# Designing a minibinder for a UspA domain-containing protein

Our target is a UspA domain-containing protein from the TACK group.

Target sequence: MEVSIRSILIPIGLKTSLSPLEFLDYLIPDKSGVEVTLMTVITLPSVTSLEQNEIEELDIVKESNKKLDESAEILSRMGFKVRKKILYSRDVAEAIIEESIQNPYDLIILIKRRKVPKFIGRSISKSVLPRIFKPILVLTME

Starting binder: EEFLRFLPDEDDPNVELMIVRLPNGRKIFAIYDPEDDSRFAIGEESPDGVLTLVRRFSSDATIEERKRRFFEILRELLAQ

Folding the sequences together gives this model.
């Protein structure tokens, strides 16, 4: 096992397909001591005076928790230790950047819709790639 | 460029494309086709946006050997 990859951040959304993550069986064959943090960034309605318990009852938050639970089970079946995380932010790219700075991730995996490679550099968020100095692996989904 | 030969048409649904940004800022492109493993390729984007072929995989190796080598190289690149 490569000693350099022990903590992985994977931001996901409600429509993210986890099928691209099957590559992790090949990339990290020995998963002992490897932890994956699944993270969802939720943008709350701009007009909000909601209490914490009201936020937790929003459909988007409930659906996000369900998606995280299902996704965590998939990764756990592959052998990873999994943490789940929800952040609230109006700027998803900034939330990912800040998370990458504040925590000791060794690898960040972004999952995006499949695109023809001629536009690869433009289909990835320009604000994320230049501002994170940790390795980033971009995977495609259908 | 030589790497461009490995790129799929826009409608080819079978090719997996991986983009790797290394800690030193280099962009590595990795192509994996589960139905045509002769299309395993690793390329690099130069600062001016030109994609060049970094690694081509031998067609004489078994499918599993090519997968093993492909991911070994990717792990080495990620670890610096």
């Amino acid at each position: 096992m490569e000693v350099s990859i022990r903590s992985i951040l994977i931001p996901i959304g409600l429509k993210t397909s986890l099928s691209p993550l099957e590559f992790l069986d090949y990339l990290i064959p020995d998963k002992s001591g490897v932890e994956v943090t699944l993270m969802t960034v939720i943008t709350l309605p701009s007009v909000t005076s909601l209490e914490q318990n009201e936020i937790e009852e929003l459909d988007i938050v409930k659906e996000s928790n369900k998606k995280l639970d299902e996704s965590a089970e998939i990764l756990s079946r592959m052998g990873f230790k999994v943490r789940k995380k929800i952040l609230y932010s109006r700027d998803v790219a900034e939330a990912i950047i800040e998370e990458s700075i504040q925590n000791p991730y060794d690898l960040i995996i972004l999952i995006k819709r499949r695109k023809v490679p001629k536009f690869i550099g433009r289909s990835i968020s320009k604000s994320v790639l230049p501002r994170i100095f940790k390795p980033i692996l971009v995977l495609t989904m259908e | 460029e030589e790497f461009l030969r490995f790129l799929p048409d826009e409608d080819d649904p079978n090719v997996e494309l991986m983009i790797v940004r290394l800690p030193n800022g280099r962009k590595i492109f990795a192509i994996y086709d589960p139905e045509d493993d002769s299309r395993f390729a690793i390329g690099e984007e130069s600062p001016d946006g030109v994609l060049t072929l970094v690694r081509r995989f031998s067609s004489d190796a078994t499918i599993e050997e090519r997968k093993r080598r492909f991911f070994e190289i990717l792990r080495e690149l990620l670890a610096q």

Every structure and binding effect here is a model's prediction, presumably a reasonable guess, and none is a measurement.

## The binder's first strand and helix

In our computational screen, p.Asp9Asn + p.Val15Ala + p.Val20Lys + p.Leu78Phe is predicted to weaken binding. These substitutions span the binder's early loop, first strand and helix. The model cannot place either this candidate or the starting design reliably, so we have no contacts to explain the result. The starting design remains the current lead.

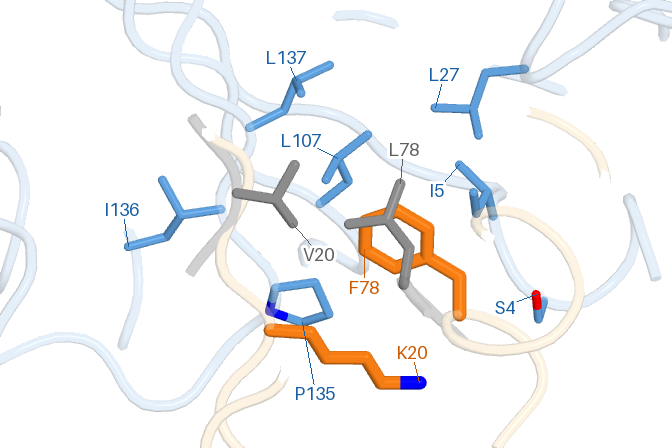
Binder p.Leu78Phe and p.Val20Lys with target Ile5, Leu27, Pro135 and Leu137, with old side chains gray, new ones orange and target residues blue. Each close-up shows one of several predicted models, with close polar atoms joined by dashes; a bond that most other predictions lack is treated as absent in the text.

If p.Arg75Glu + p.Ala79Leu is made, binding is likely to be poorer. The pair reverses a charge and adds bulk near the end of the helix, but the docking stays uncertain and we cannot blame either change.

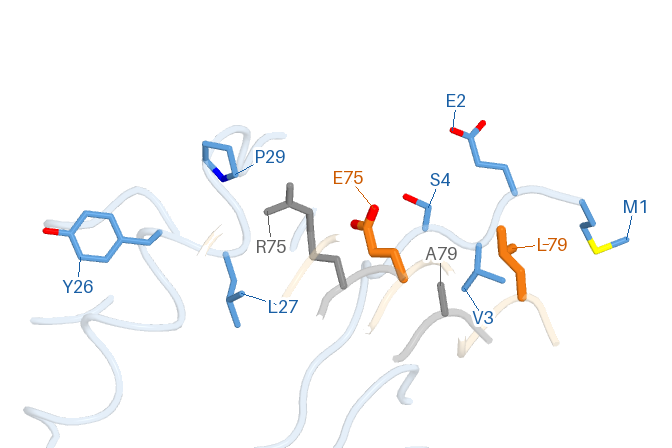
Binder p.Arg75Glu and p.Ala79Leu with target Val3, Tyr26, Leu27 and Pro29.

For p.Glu16Asp + p.Ile19Phe + p.Val20Pro + p.Phe29Ile, the model predicts impaired binding. Position 29 is in the second strand and the rest are in the first. Proline lacks a backbone NH and often disrupts strands, though without a trustworthy complex that is only a suspicion.

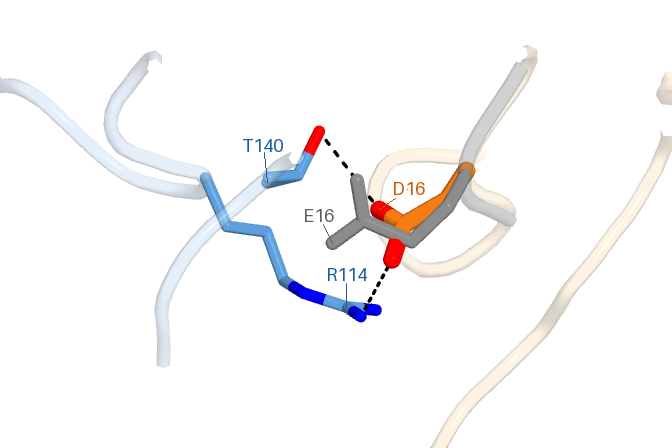
Binder p.Glu16Asp with target Arg114 and Thr140, the old binder laid onto the new pose.

According to the prediction, the p.Leu17Ile + p.Phe29Tyr + p.Phe71Tyr + p.Leu78Gln variant binds worse than the current lead. It makes the second strand and helix more polar, but again no dependable binding mode tells us whether that matters.

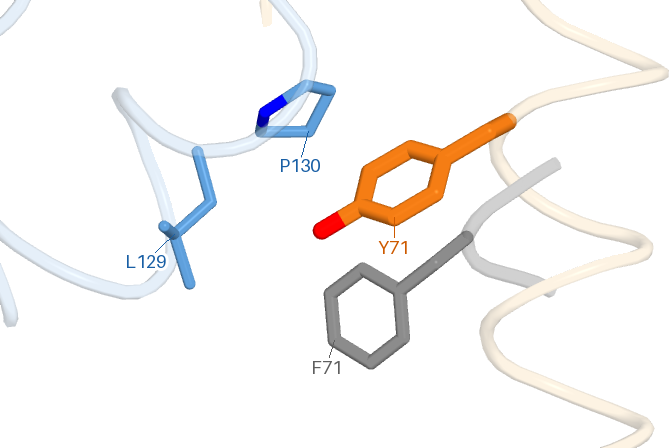
Binder p.Phe71Tyr with target Leu129 and Pro130, the old binder laid onto the new pose.

With p.Pro8Glu + p.Leu17Tyr + p.Met18Phe + p.Leu78Ser on the binder, predicted affinity decreases. The loop gains a charge, the first strand gains aromatic rings and the helix loses a hydrophobic side chain. The contacts remain too uncertain to interpret.

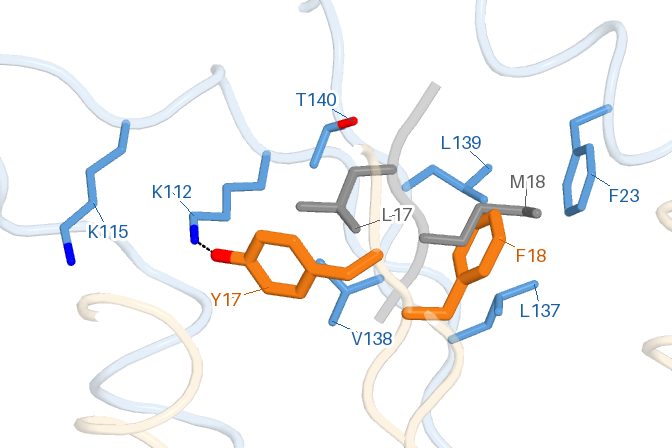
Binder p.Met18Phe and p.Leu17Tyr with target Phe23, Val138, Leu139 and Thr140.

Our screen predicts that p.Arg21Met + p.Arg75Lys weakens binding. The first strand loses a positive charge, while the helix keeps its charge on a different group. The model still settles on no clear arrangement.

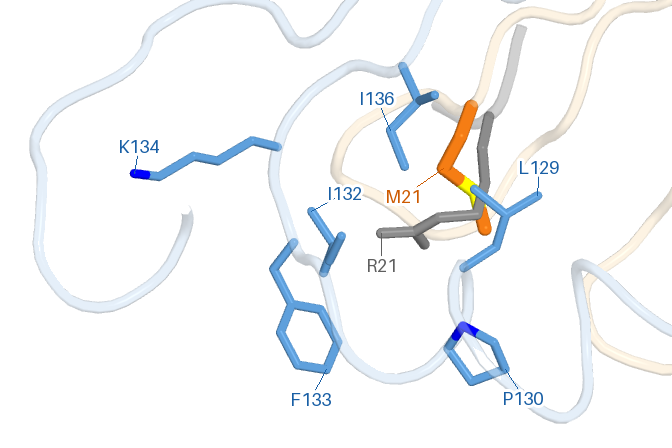
Binder p.Arg21Met with target Leu129, Phe133 and Ile136.

If we make p.Val15Ile + p.Phe71Leu, binding is expected to be poorer. Both the loop and helix positions stay hydrophobic, and the placement is again too doubtful to offer a reason. We are still on the starting design.

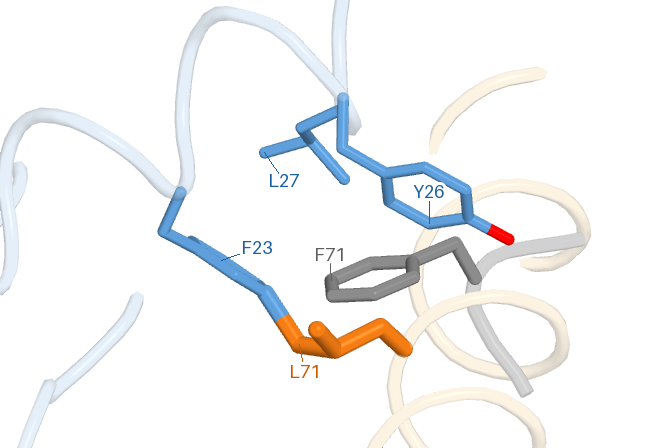
Binder p.Phe71Leu with target Phe23, Tyr26 and Leu27.

The model's output for p.Glu16Asp + p.Glu64Asn is improved binding, and now we have a placement we can read. Binder Asp16, in the first strand, grazes target Thr140, while binder Asn64, in the helix, rests against target Phe23. Removing a charge beside an aromatic ring may help, as may shortening the acid, but neither is tested alone. This candidate becomes the current lead.

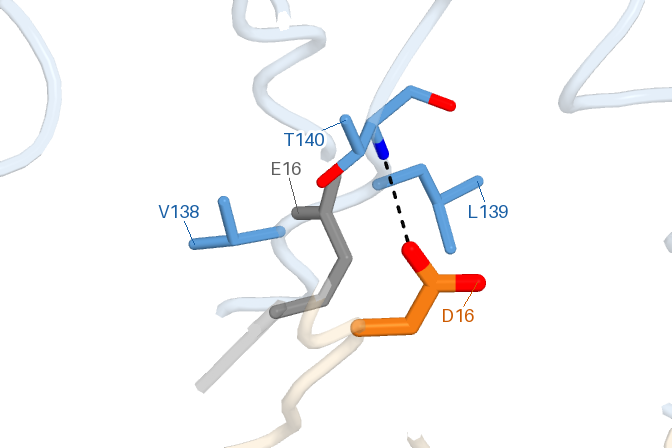
Binder p.Glu16Asp with target Val138, Leu139 and Thr140, the old binder laid onto the new pose.

## The helix face and the early loop

According to the prediction, p.Asp12Met + p.Arg75Lys binds worse than the current lead. Binder Asp12 has no steady contact, whereas Arg75 hydrogen-bonds to the backbone of target Tyr26 and lies against target Leu27 and Pro29. The candidate loses its reliable placement. Lysine may be a poor stand-in for arginine's broad, flat hydrogen-bonding group, although the loop substitution could also contribute.

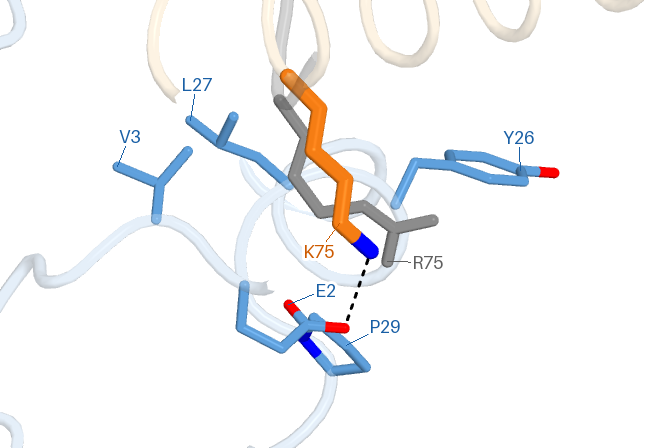
Binder p.Arg75Lys with target Tyr26, Leu27 and Pro29.

With p.Val15Lys on the binder, computed affinity falls. The loop valine lightly touches target Lys112 and Thr140, while the lysine only brushes target Arg114. A positive charge may be unwelcome among these basic residues, but such faint contacts are thin evidence.

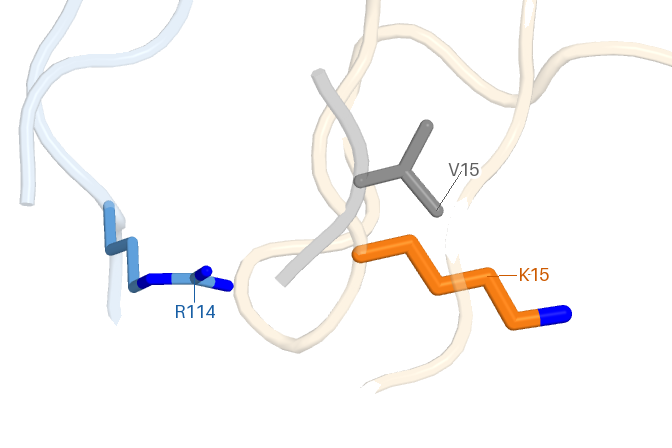
Binder p.Val15Lys with target Arg114, the old binder laid onto the new pose.

In our screen, p.Phe3Ser + p.Arg68Asn is predicted to weaken binding greatly. Binder Arg68 leans on target Tyr26 in the current lead, and the candidate no longer docks convincingly. Asparagine may be too short to cover that ring. Binder Phe3 has no steady target contact, but it could support the binder's own fold.

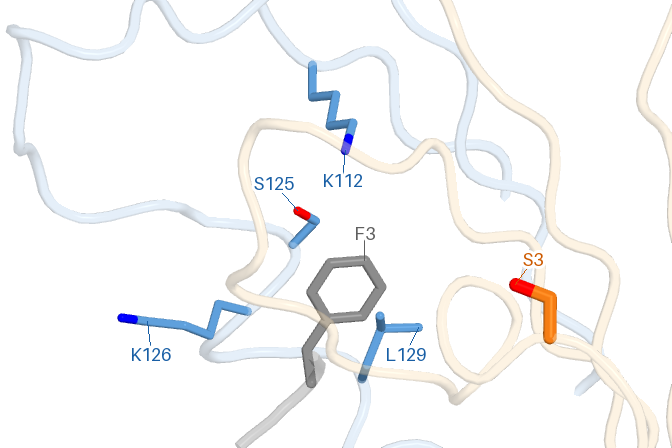
Binder p.Phe3Ser with target Lys126 and Leu129, the variant laid onto the earlier design's pose.

If p.Lys67Ile is made, binding is likely to be poorer. Binder Lys67 sits against target Phe23, and with isoleucine the model loses confidence in the complex. A hydrophobic side chain would ordinarily suit that ring, so the contacts do not explain this. The current lead stands.

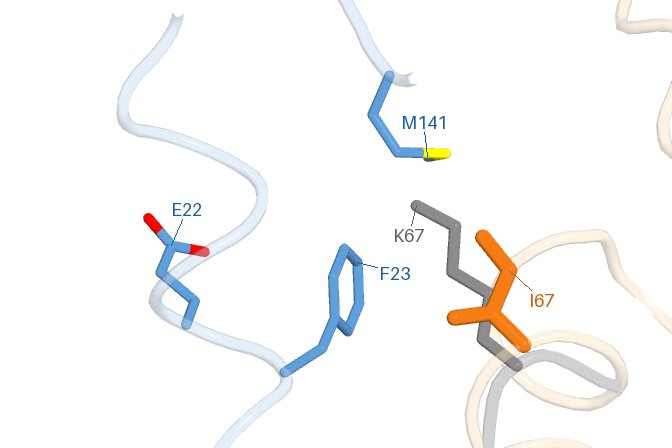
Binder p.Lys67Ile with target Glu22, Phe23 and Met141.

## The strands and neighboring surfaces

For p.Leu17Ile + p.Ile19Met + p.Val20Leu + p.Arg21Lys, the model predicts improved binding, with a shift in the binder's position. Binder residue 17 goes from grazing target Val138 to a backbone hydrogen bond with target Thr140. Met19 keeps its predecessor's contact with target Leu129 and pairs backbone to backbone with target Val138. Residue 20 trades a light touch on target Pro135 for packing against target Leu137. Lys21 retains the hydrogen bond to the backbone of target Leu129, swaps packing from target Phe133 to Leu129, and pairs with the backbone of target Ile136.

Elsewhere, binder Pro23 settles against target Phe133 and Lys134, while binder Pro13, Asn64 and Glu72 lose their packing against target Lys115, Phe23 and Tyr26, respectively. The binder's strand now runs along the target's like an extension of its sheet. That pairing plausibly explains the gain, though no single substitution can claim it. We carry the whole set forward.

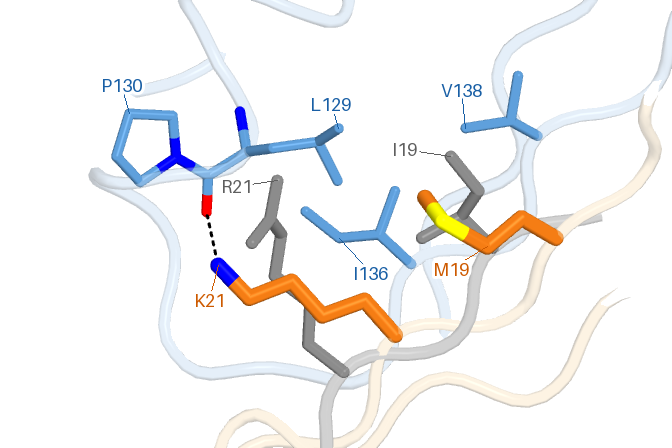
Binder p.Arg21Lys and p.Ile19Met with target Leu129, Ile136 and Val138, the old binder laid onto the new pose.

According to the prediction, p.Tyr32Arg binds far worse than the current lead. This second-strand tyrosine only skims target Thr140, but arginine brings a positive charge close to target Arg114. Repulsion is the likely cost, and a new contact between binder Glu10 and target Lys126 does not compensate.

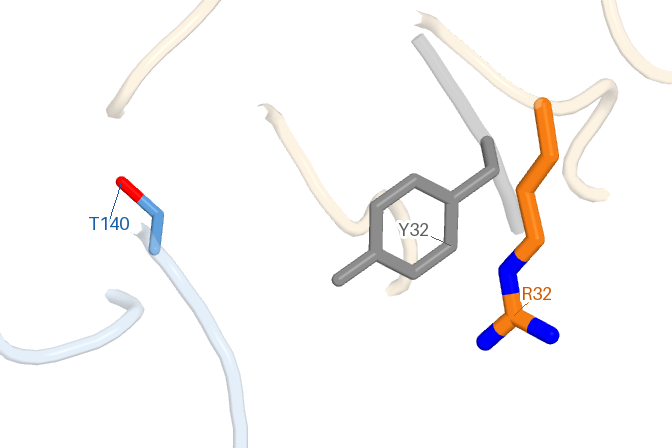
Binder p.Tyr32Arg with target Thr140.

With p.Lys67Ile on the current lead, predicted affinity increases. Lysine contacts target Phe23, while isoleucine nestles against both Phe23 and Tyr26. Binder Asp16 also gains contact with target Met141, and binder Phe71 loses contact with target Leu139. The same substitution fared worse before the strand changed, so the shifted binder presumably lets a branched hydrophobic group fit these rings. We keep Ile67.

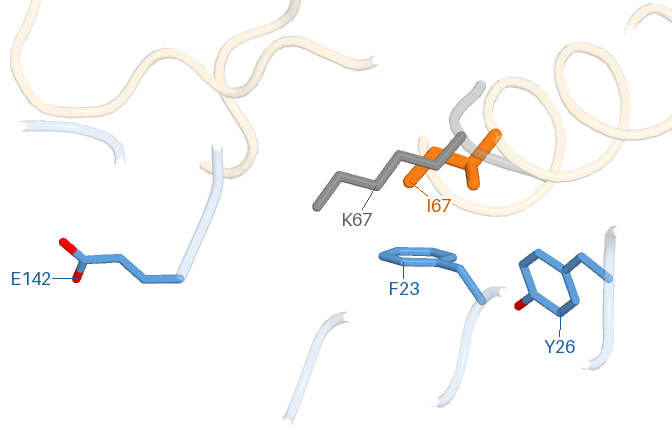
Binder p.Lys67Ile with target Phe23 and Tyr26.

Our screen predicts that p.Asn14Ser + p.Met19Trp + p.Leu20Trp + p.Leu78Met weakens binding sharply. In the current lead, binder Met19 and Leu20 cover target Leu129, Val138 and Leu137, binder Leu78 meets target Ile5 and Pro135, and binder Asn14 just reaches target Arg114. The candidate has no reliable placement. Adjacent tryptophans may crowd the strand pairing, but we cannot separate them from the other substitutions.

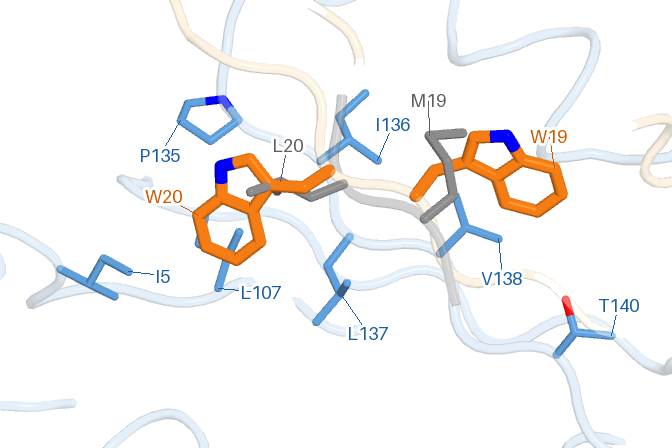
Binder p.Met19Trp and p.Leu20Trp with target Ile136, Leu137 and Val138.

If p.Tyr32Ile is made, binding is likely to be comparable. The tyrosine now grazes target Phe23 and Met141, and isoleucine makes no steady contact. The ring therefore seems dispensable, which suggests that arginine's problem here was its charge. The current lead keeps Tyr32.

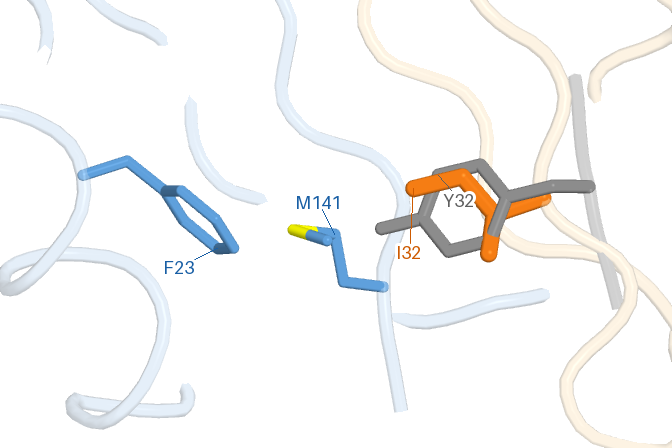
Binder p.Tyr32Ile with target Phe23 and Met141.

The model's output for p.Val15Lys on the current lead is impaired binding. Valine and lysine both lightly touch target Arg114 and Thr140, so the contacts reveal little. Still, lysine fares worse here in both backgrounds, consistent with an unfavorable charge near Arg114. We keep Val15.

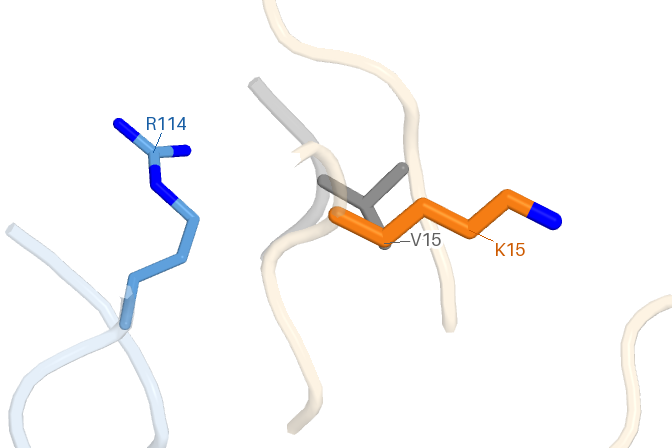
Binder p.Val15Lys with target Arg114.

## The assembled interface

The best design carries p.Glu16Asp + p.Leu17Ile + p.Ile19Met + p.Val20Leu + p.Arg21Lys + p.Glu64Asn + p.Lys67Ile. It is predicted to bind far better than the starting design, and the model is confident in its interface.

Final binder: EEFLRFLPDEDDPNVDIMMLKLPNGRKIFAIYDPEDDSRFAIGEESPDGVLTLVRRFSSDATINERIRRFFEILRELLAQ

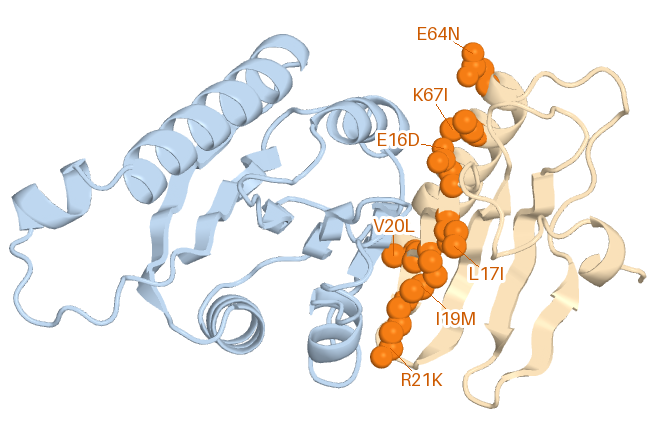
The final complex, with the target pale blue, the binder pale orange and side chains that differ from the start as orange spheres.

So what does this target want? The predictions favor a strand that pairs with its own, with binder Ile17, Met19 and Lys21 bonding backbone to backbone with target Thr140, Val138 and Ile136. Medium-sized hydrophobic side chains suit this stretch: binder Met18 meets target Leu139 and Met141, Met19 meets target Leu129 and Val138, and Leu20 meets target Leu137. At one end, binder Asp16 forms a salt bridge with target Arg114. At the other, binder Lys21 hydrogen-bonds to the backbone of target Leu129, and binder Pro23 rests against target Phe133, Lys134 and Pro135.

They also favor a largely hydrophobic helix face. Binder Ile67, Phe71 and Leu74 together cover target Phe23, Tyr26 and Leu27, while binder Leu78 meets target Ile5 and Pro135. Binder Arg75 adds a long side chain that reaches the backbone of target Tyr26.

The predictions argue against positive charge at binder positions 15 and 32, near target Arg114. More tentatively, because these changes come in groups, they discourage tryptophans at 19 and 20 and replacing the arginines at 68 and 75. And they favor judging each side chain in its setting, since isoleucine at 67 is predicted to help only once the strand pairing is in place.